Biochemist: The target is TsaE, a tRNA threonylcarbamoyladenosine biosynthesis protein from Desulfuromonas thiophila.

Its sequence: MRLCCLVSNSPAQTGQIGWQLGQWLDAPCRILLQGDLGCGKTCLATALARGLGVPPQQPVASPTYTLMNSYQGRLPLYHFDLYRLAGAEELEDLGFDEFLYANGVSLVEWPDRDPRLQKDALRIQLRWLESESRELSFFADTLFQQQHAVLCHRIRTLAGLVPPDR

The starting minibinder, 81 residues long: SPEMSVLLLNNRLQIYFQDEEAAEEIMEEFKEALEEDPDEFLEELEDYVEDEDLYEEIKEFVYNNDLEALSDKDVLFITPR

Co-folded model of the target and the binder:
């Protein structure tokens, strides 16, 4: 189910959105970042880490070759990049399942490489529009929304859902 | 976790409050300041916007527009009329 859709006109705006998402995170969850190469997934991931409280002195980068990097903010952050994943079973063989379902924030780039990750997750689709503009679409299934109702409500306001005037 | 945080997106200033019940009075004060004394509104907001480039963008937004403000629970939306 779609929570909202909005346009970012710059890497700075993508960063502001990511930072605000990080500020809102107060419970373990899985967040999936989908989109083509260069669409801003890493920009969003870095900003989310900062919003979650990962210190600015600690570099945040996509773990393309290491598969996962971990960080400590207000919650543990497990940042995955599945671009080079050979198959879904590789995560099990390497023992990464415990971090995908652990008591922390799991932030997953290229999540389609393991279809099991789609349930009980916040999914963010980034789509290139033009130049530095991106469309960000936010999705969550019923189970995620039941467990993270306040977060989902706040995400809906990013697009400027305005209540009726008096 | 600051008591409020500020975004400027798509020609809209959005202020998120951590505590909905505490936010109601502050939101009304901001609505009044925007109409009567924009400099006072900006001074109060400055402590909550750490990014200096963002704060300058917010100042330009406030000075260059005729703004209206609407609230919904824990968020204040400020937009051009």
């Amino acid at each position: 189910m779609r929570l909202c859709c909005l346009v970012s006109n710059s890497p700075a705006q993508t960063g502001q959105i990511g930072w605000q998402l990080g500020q809102w995170l107060d419970a373990p969850c899985r967040i999936l970042l989908q989109g083509d190469l260069g669409c801003g997934k890493t920009c969003l991931a870095t900003a989310l880490a900062r919003g979650l409280g990962v210190p600015p002195q600690q570099p945040v980068a996509s773990p393309t070759y290491t598969l996962m990097n971990s960080y400590q903010g207000r919650l543990p952050l497990y940042h995955f990049d599945l671009y080079r994943l050979a198959g879904a079973e590789e995560l099990e063989d390497l023992g990464f399942d415990e971090f995908l379902y652990a008591n922390g924030v799991s932030l997953v780039e290229w999540p389609d490489r393991d279809p099991r990750l789609q349930k009980d997750a916040l999914r963010i689709q980034l789509r290139w529009l033009e130049s530095e503009s991106r469309e960000l679409s936010f999705f969550a299934d019923t189970l995620f929304q039941q467990q993270h109702a306040v977060l989902c409500h706040r995400i809906r306001t990013l697009a400027g859902l305005v209540p009726p005037d008096r | 976790s600051p008591e409020m945080s500020v975004l400027l997106l798509n020609n809209r200033l959005q202020i998120y409050f951590q505590d909905e019940e505490a936010a109601e009075e502050i939101m009304e004060e901001f609505k009044e300041a925007l109409e009567e004394d924009p400099d006072e509104f900006l001074e109060e907001l400055e402590d909550y916007v750490e990014d200096e480039d963002l704060y300058e963008e917010i100042k330009e937004f406030v000075y260059n527009n005729d703004l209206e403000a609407l609230s919904d629970k824990d968020v204040l939306f400020i937009t051009p009329r």

Where is the site?

Structural biologist: It spans a strand and helix near the target's N terminus, plus a helix and loop near its C terminus. Every structure and change in binding here is computed, not measured. Each mutant is built on the best design so far, the reference, and compared with it.

Biochemist: In which direction do Leu7→Pro and Lys73→Asn push predicted binding?

Structural biologist: Sharply downward. Binder Leu7 rests on target Gln20, while Lys73 only grazes target His153. The mutant has no reliable placement. Proline lacks a backbone NH and could disrupt the strand holding position 7, but the two mutations cannot be separated.

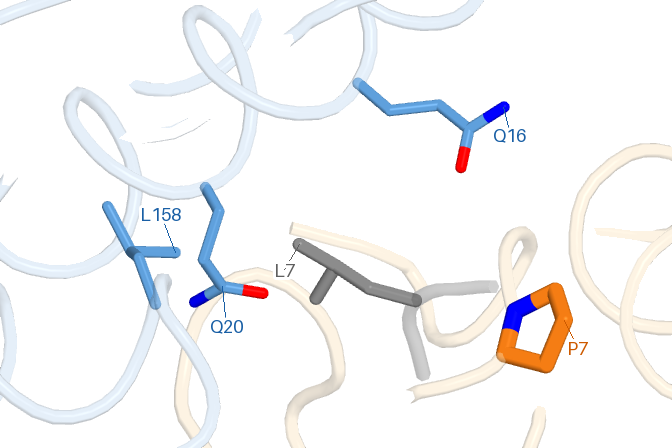
Leu7→Pro, overlaid on the reference pose near target Gln16, Gln20 and Leu158, with the old side chain gray, the new one orange and target residues blue. Dashes in these pictures mark polar contacts in a single prediction; the description keeps to bonds found in a majority of the models.

Biochemist: True or false: Asn10→Met strengthens binding.

Structural biologist: False; predicted binding is far weaker. From a binder loop, Asn10 hydrogen-bonds to the backbone of target Val7. Methionine has no amide to do that, which may be why the model cannot dock this mutant convincingly.

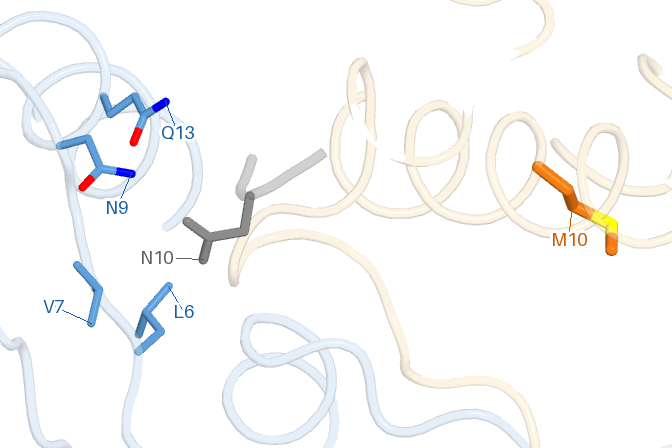
Asn10→Met, overlaid on the reference pose near target Leu6, Val7 and Gln13.

Biochemist: Sort Pro2→Gly with Arg12→Gln and Gln14→Val: stronger binder, weaker binder, or no change?

Structural biologist: A weaker binder, by prediction. On the binder's second strand, Arg12 and Gln14 hydrogen-bond to the backbone of target Leu158 and Thr157, respectively; Pro2 just brushes target Gln23. Glutamine has less reach than arginine and valine's side chain cannot hydrogen-bond, but the new pose is too uncertain to assign blame.

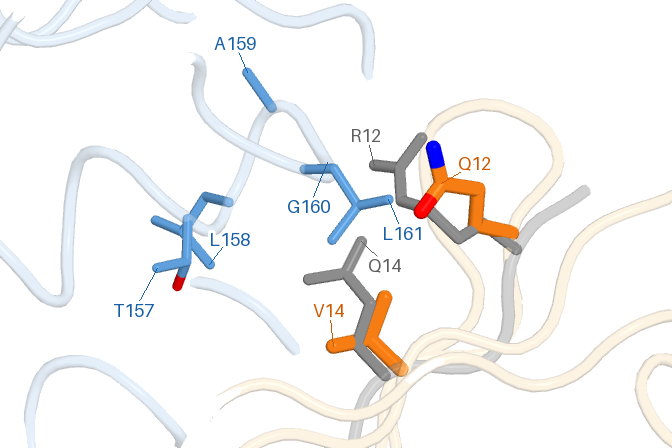
Arg12→Gln and Gln14→Val beside target Thr157, Leu158 and Gly160.

Biochemist: Describe the predicted consequence of Leu8→Ile, Leu54→Arg and Asp74→Arg.

Structural biologist: Decline, and a steep one. Both binder leucines skim target Gln16, and Asp74, in a loop, forms a salt bridge with target Arg154. Reversing that charge could bring repulsion, though with three mutations and no trustworthy pose, that is conjecture.

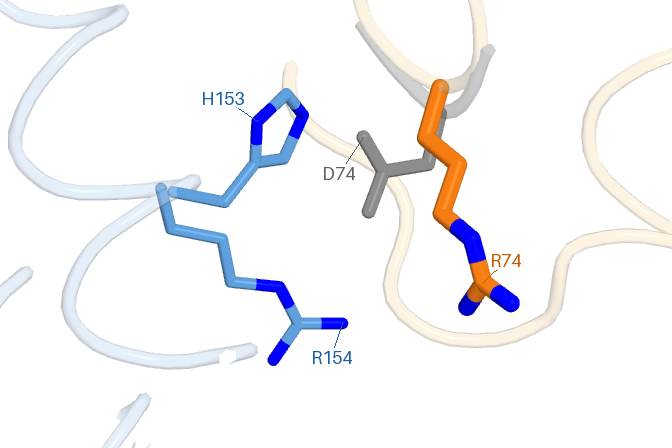
Asp74→Arg, overlaid on the reference pose near target His153 and Arg154.

Biochemist: Briefly: Phe77→Gln and binding?

Structural biologist: It is predicted to improve it. On the binder's fourth strand, Phe77 lies against target Gly160 and Leu161. Glutamine keeps both contacts and adds a hydrogen bond to the Leu161 backbone, so an amide seems to suit this loop better than a ring. Binder Arg12, Leu70 and Asp72 also gain contacts along that stretch. This becomes the reference.

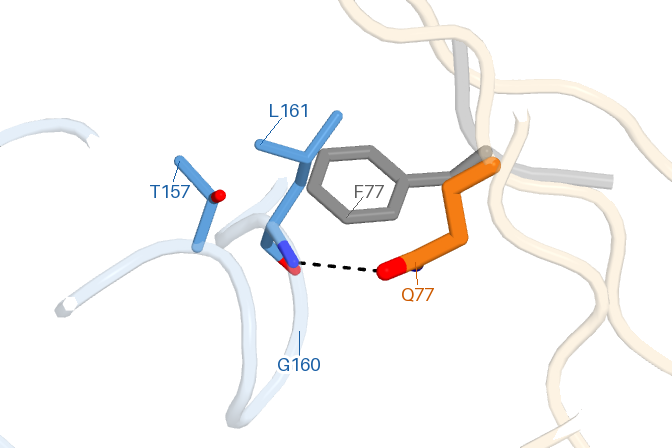
Phe77→Gln beside target Thr157, Gly160 and Leu161.

Biochemist: Which better describes the mutant with Leu9→Val, Tyr16→Met and Asp51→Phe: stronger than the reference, or weaker?

Structural biologist: Stronger, in the model. Binder Val9 keeps target Ile17 but lets go of Gln13. Met16 gives up tyrosine's hydrogen bonds to target Thr157, yet still nestles against Trp24, Thr157 and Leu158. In a binder loop, Asp51 has no lasting contact, whereas Phe51 covers target Gly15, Gln16 and Trp19; glycine plausibly leaves room for the ring. The pose also shifts, so no single mutation earns the credit. All three carry forward.

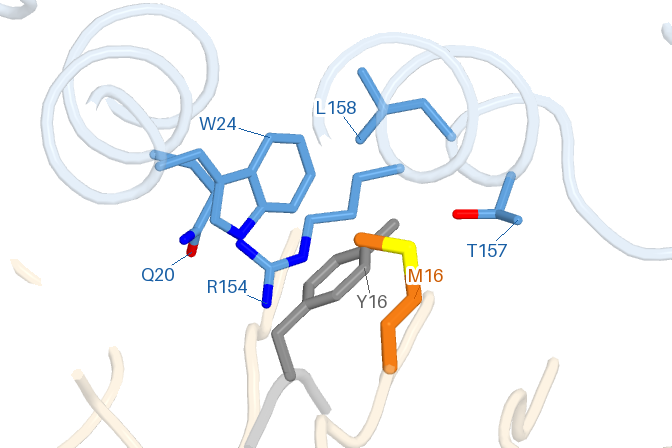
Tyr16→Met among target Trp24, Thr157 and Leu158.

Biochemist: Which way does Glu57→Gln move binding?

Structural biologist: Far downward, the prediction says. From the binder's third helix, both side chains hydrogen-bond to target Ser10 and Gln13, so the contacts do not explain the drop. Perhaps the negative charge matters, since Ser10 lies at the start of a helix, where carboxylates are often favored.

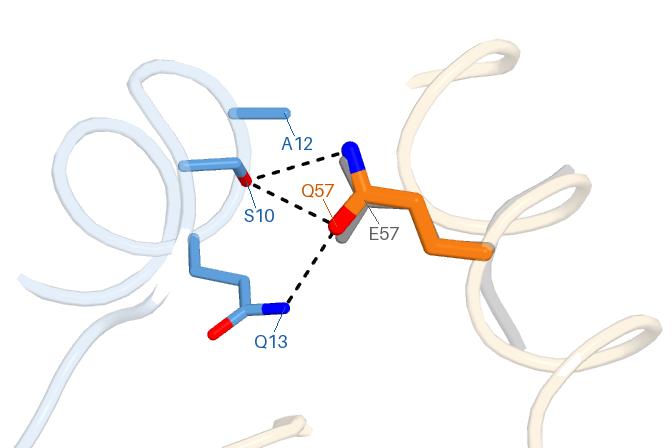
Glu57→Gln beside target Ser10, Ala12 and Gln13.

Biochemist: True or false: Ser5→Ala with Val75→Thr strengthens binding.

Structural biologist: True, predicted binding improves. On the binder's first strand, Ala5 loses serine's hydrogen bond to target Gln20 but still packs there. On the fourth, Thr75 keeps valine's contact with target Leu161 and adds Thr157. Binder Glu50 also gains a salt bridge to target Arg50, and Met16 reaches target Arg154. Either mutation could be responsible, and both enter the reference.

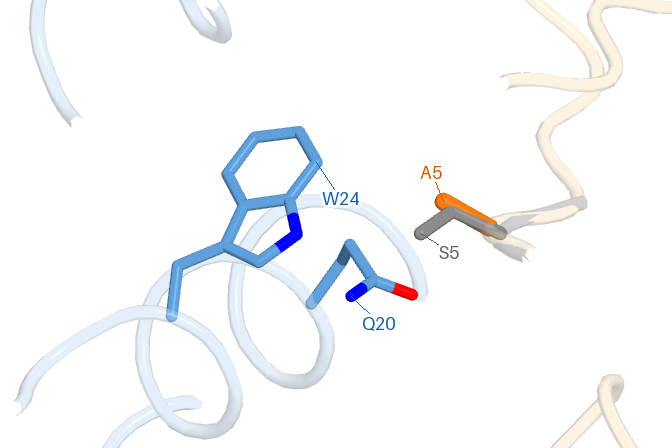
Ser5→Ala near target Gln20 and Trp24.

Biochemist: Stronger, weaker or unchanged with Met4→Ile, Glu50→Ala and Ala69→Ile?

Structural biologist: Predicted weaker. Binder Ala50 retains the backbone hydrogen bond to target Gln16 and the contact with Trp19, but cannot pair with target Arg50. Binder Ile4 hardly meets the target, and position 69 has no steady contact either way. The lost salt bridge is the likeliest cause, though it is not isolated.

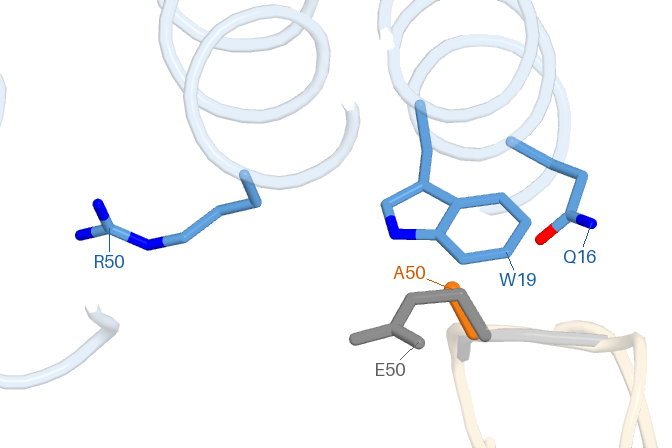
Glu50→Ala near target Gln16, Trp19 and Arg50.

Biochemist: A verdict on Glu50→Asp, Phe51→Met and Asp74→Glu?

Structural biologist: Decline, predicted to be large. Binder positions 50 and 51 both lose their hold on the target, including Trp19, and binder Tyr48 loses its backbone hydrogen bond to target Gln16. Binder Glu74 gains a hydrogen bond to target His153, apparently too little to compensate. A shorter acid, a missing ring, or both may release the loop.

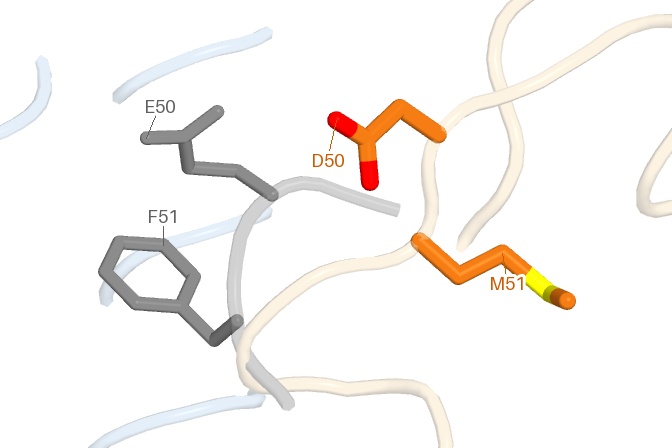
Phe51→Met and Glu50→Asp, with the reference binder overlaid on the mutant's pose.

Biochemist: Briefly: Phe51→Thr and binding?

Structural biologist: It impairs it badly, in the model. Threonine keeps none of the ring's contacts with target Gly15, Gln16 and Trp19. The pose shifts, and binder Leu7 leaves target Ile17 and Leu158 for Leu161. This single mutation suggests that a broad, nonpolar side chain here steadies the whole interface.

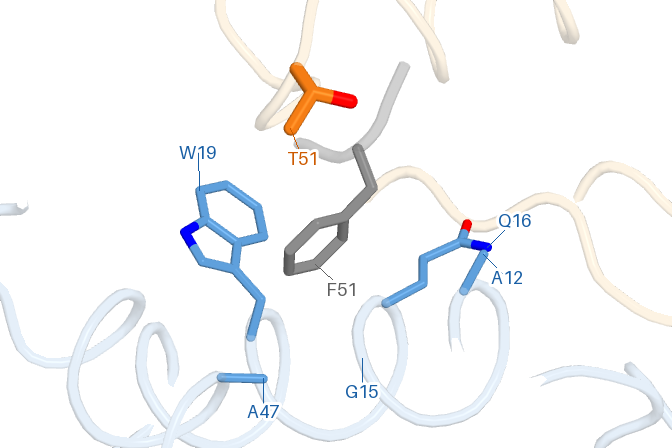
Phe51→Thr near target Gly15, Gln16 and Trp19.

Biochemist: Is Gln14→Thr stronger than the reference, or weaker?

Structural biologist: Neither; it is expected to bind about equally. The shorter threonine loses the hydrogen bond to the backbone of target Thr157 and only grazes Leu158. Binder Glu50 loses its salt bridge too, and Phe51 its contact with target Trp19. New hydrogen bonds may compensate: binder Gln77 to the Thr157 backbone, and binder Asn10 to that of target Cys5. The reference keeps Gln14.

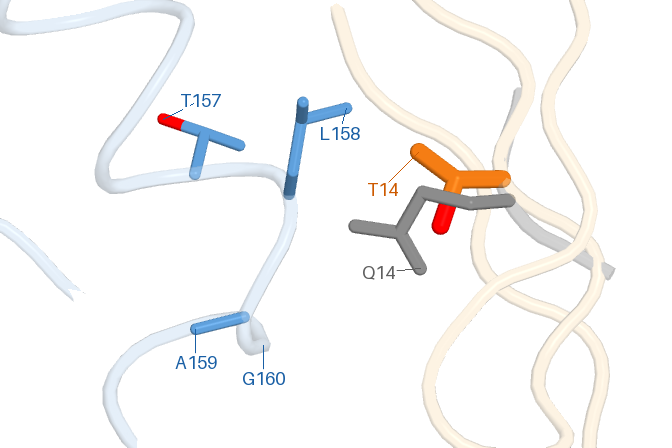
Gln14→Thr beside target Thr157 and Leu158.

Biochemist: In which direction does Ala5→Leu push binding?

Structural biologist: Steeply downward, by prediction. Leucine keeps target Gln20 and adds Trp24, but binder Leu7 comes away from target Ile17, Gln20 and Leu158. The extra bulk probably props the strand off the helix, costing more than it gains.

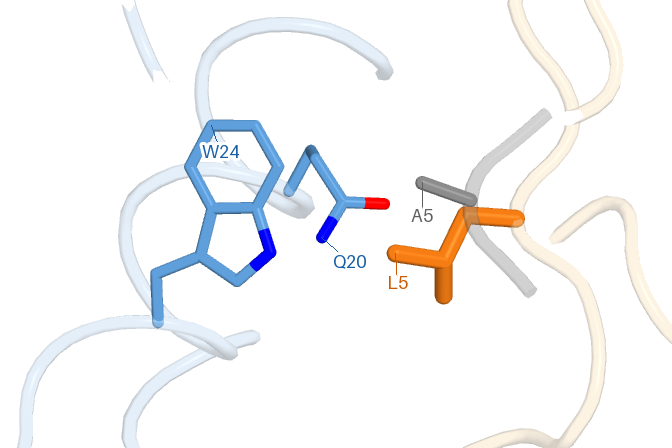
Ala5→Leu near target Gln20 and Trp24.

Biochemist: True or false: Met4→Ile with Glu50→Ala strengthens binding.

Structural biologist: False; predicted binding weakens, so the earlier decline does not require Ala69→Ile. Binder position 4 makes no steady contact, while Ala50 again forfeits the salt bridge to target Arg50. That points toward the glutamate, although an indirect effect of Ile4 remains possible.

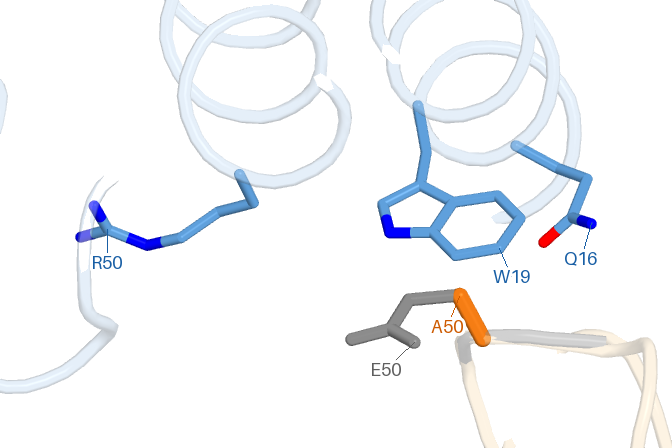
Glu50→Ala beside target Gln16, Trp19 and Arg50.

Biochemist: Sort Glu50→Arg with Leu54→Ile: stronger, weaker or no change?

Structural biologist: Weaker, as modelled. Binder Ile54 touches target Ala12, Gln13 and Gln16, just as leucine does. The binder's new arginine stays on target Trp19 and hydrogen-bonds to Gln23, but the salt bridge goes, as do the backbone hydrogen bonds from binder positions 48 and 50 to target Gln16. A positive charge seems a poor neighbor for the target's own Arg50, though isoleucine may contribute.

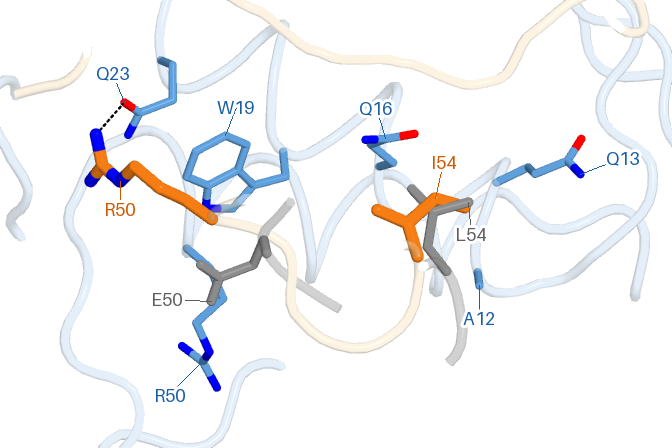
Leu54→Ile and Glu50→Arg near target Gln13, Gln16, Trp19 and Arg50.

Biochemist: And Ala5→Gly with Glu57→Arg?

Structural biologist: Decline, and a severe one in the prediction. Binder Gly5 scarcely reaches target Gln20, and binder Arg57 keeps the hydrogen bond to target Ser10 but loses Gln13. Binder Leu7, Leu8 and Val9 each shed packing against that helix. Glycine may loosen the strand, and arginine again removes the negative charge at 57; either could account for it.

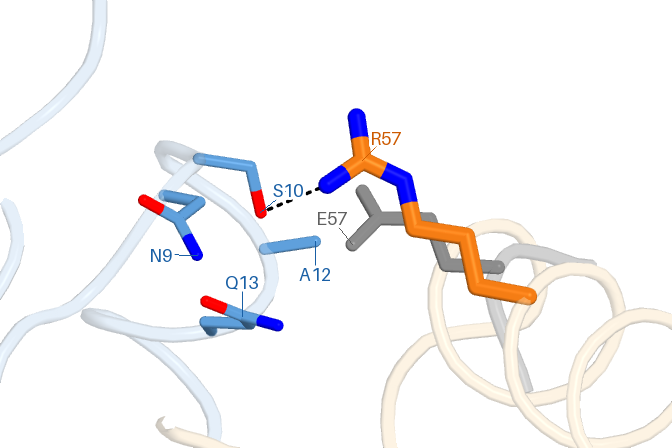
Glu57→Arg near target Ser10, Ala12 and Gln13.

Biochemist: Which design comes out best overall?

Structural biologist: The reference carrying Ser5→Ala, Leu9→Val, Tyr16→Met, Asp51→Phe, Val75→Thr and Phe77→Gln. It is predicted to bind far better than the start, with a confidently modelled interface.

Its sequence: SPEMAVLLVNNRLQIMFQDEEAAEEIMEEFKEALEEDPDEFLEELEDYVEFEDLYEEIKEFVYNNDLEALSDKDTLQITPR

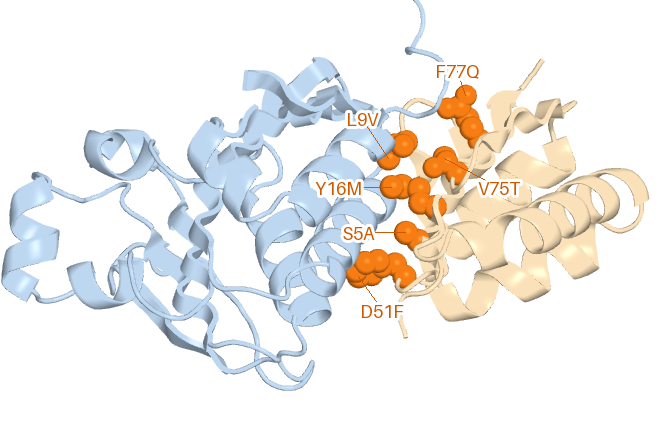
The final complex, with the target pale blue, the binder pale orange and side chains that differ from the start shown as orange spheres.

Biochemist: So what does this target want from a binder?

Structural biologist: The predictions favor close packing along the target helix from Ala12 to Trp24. On the binder, that means a small side chain at 5, nonpolar ones at 7, 8, 9, 16 and 54, and phenylalanine at 51 over target Gly15 and Trp19.

Around that, they favor well-placed polar groups. Binder Asn10 meets the backbone of target Val7, Gln77 meets the backbone of target Leu161, and Glu57 meets target Ser10 and Gln13; single mutations support all three. Binder Glu50 opposite target Arg50 also looks useful, as may Thr75 against target Thr157, though neither is tested alone. Position 14 accepts glutamine or threonine.

They argue against leucine at binder position 5, methionine at 10, threonine at 51 and removing the charge at 57. With less certainty, they also discourage proline in the first strand and shortening or reversing the acid at 50.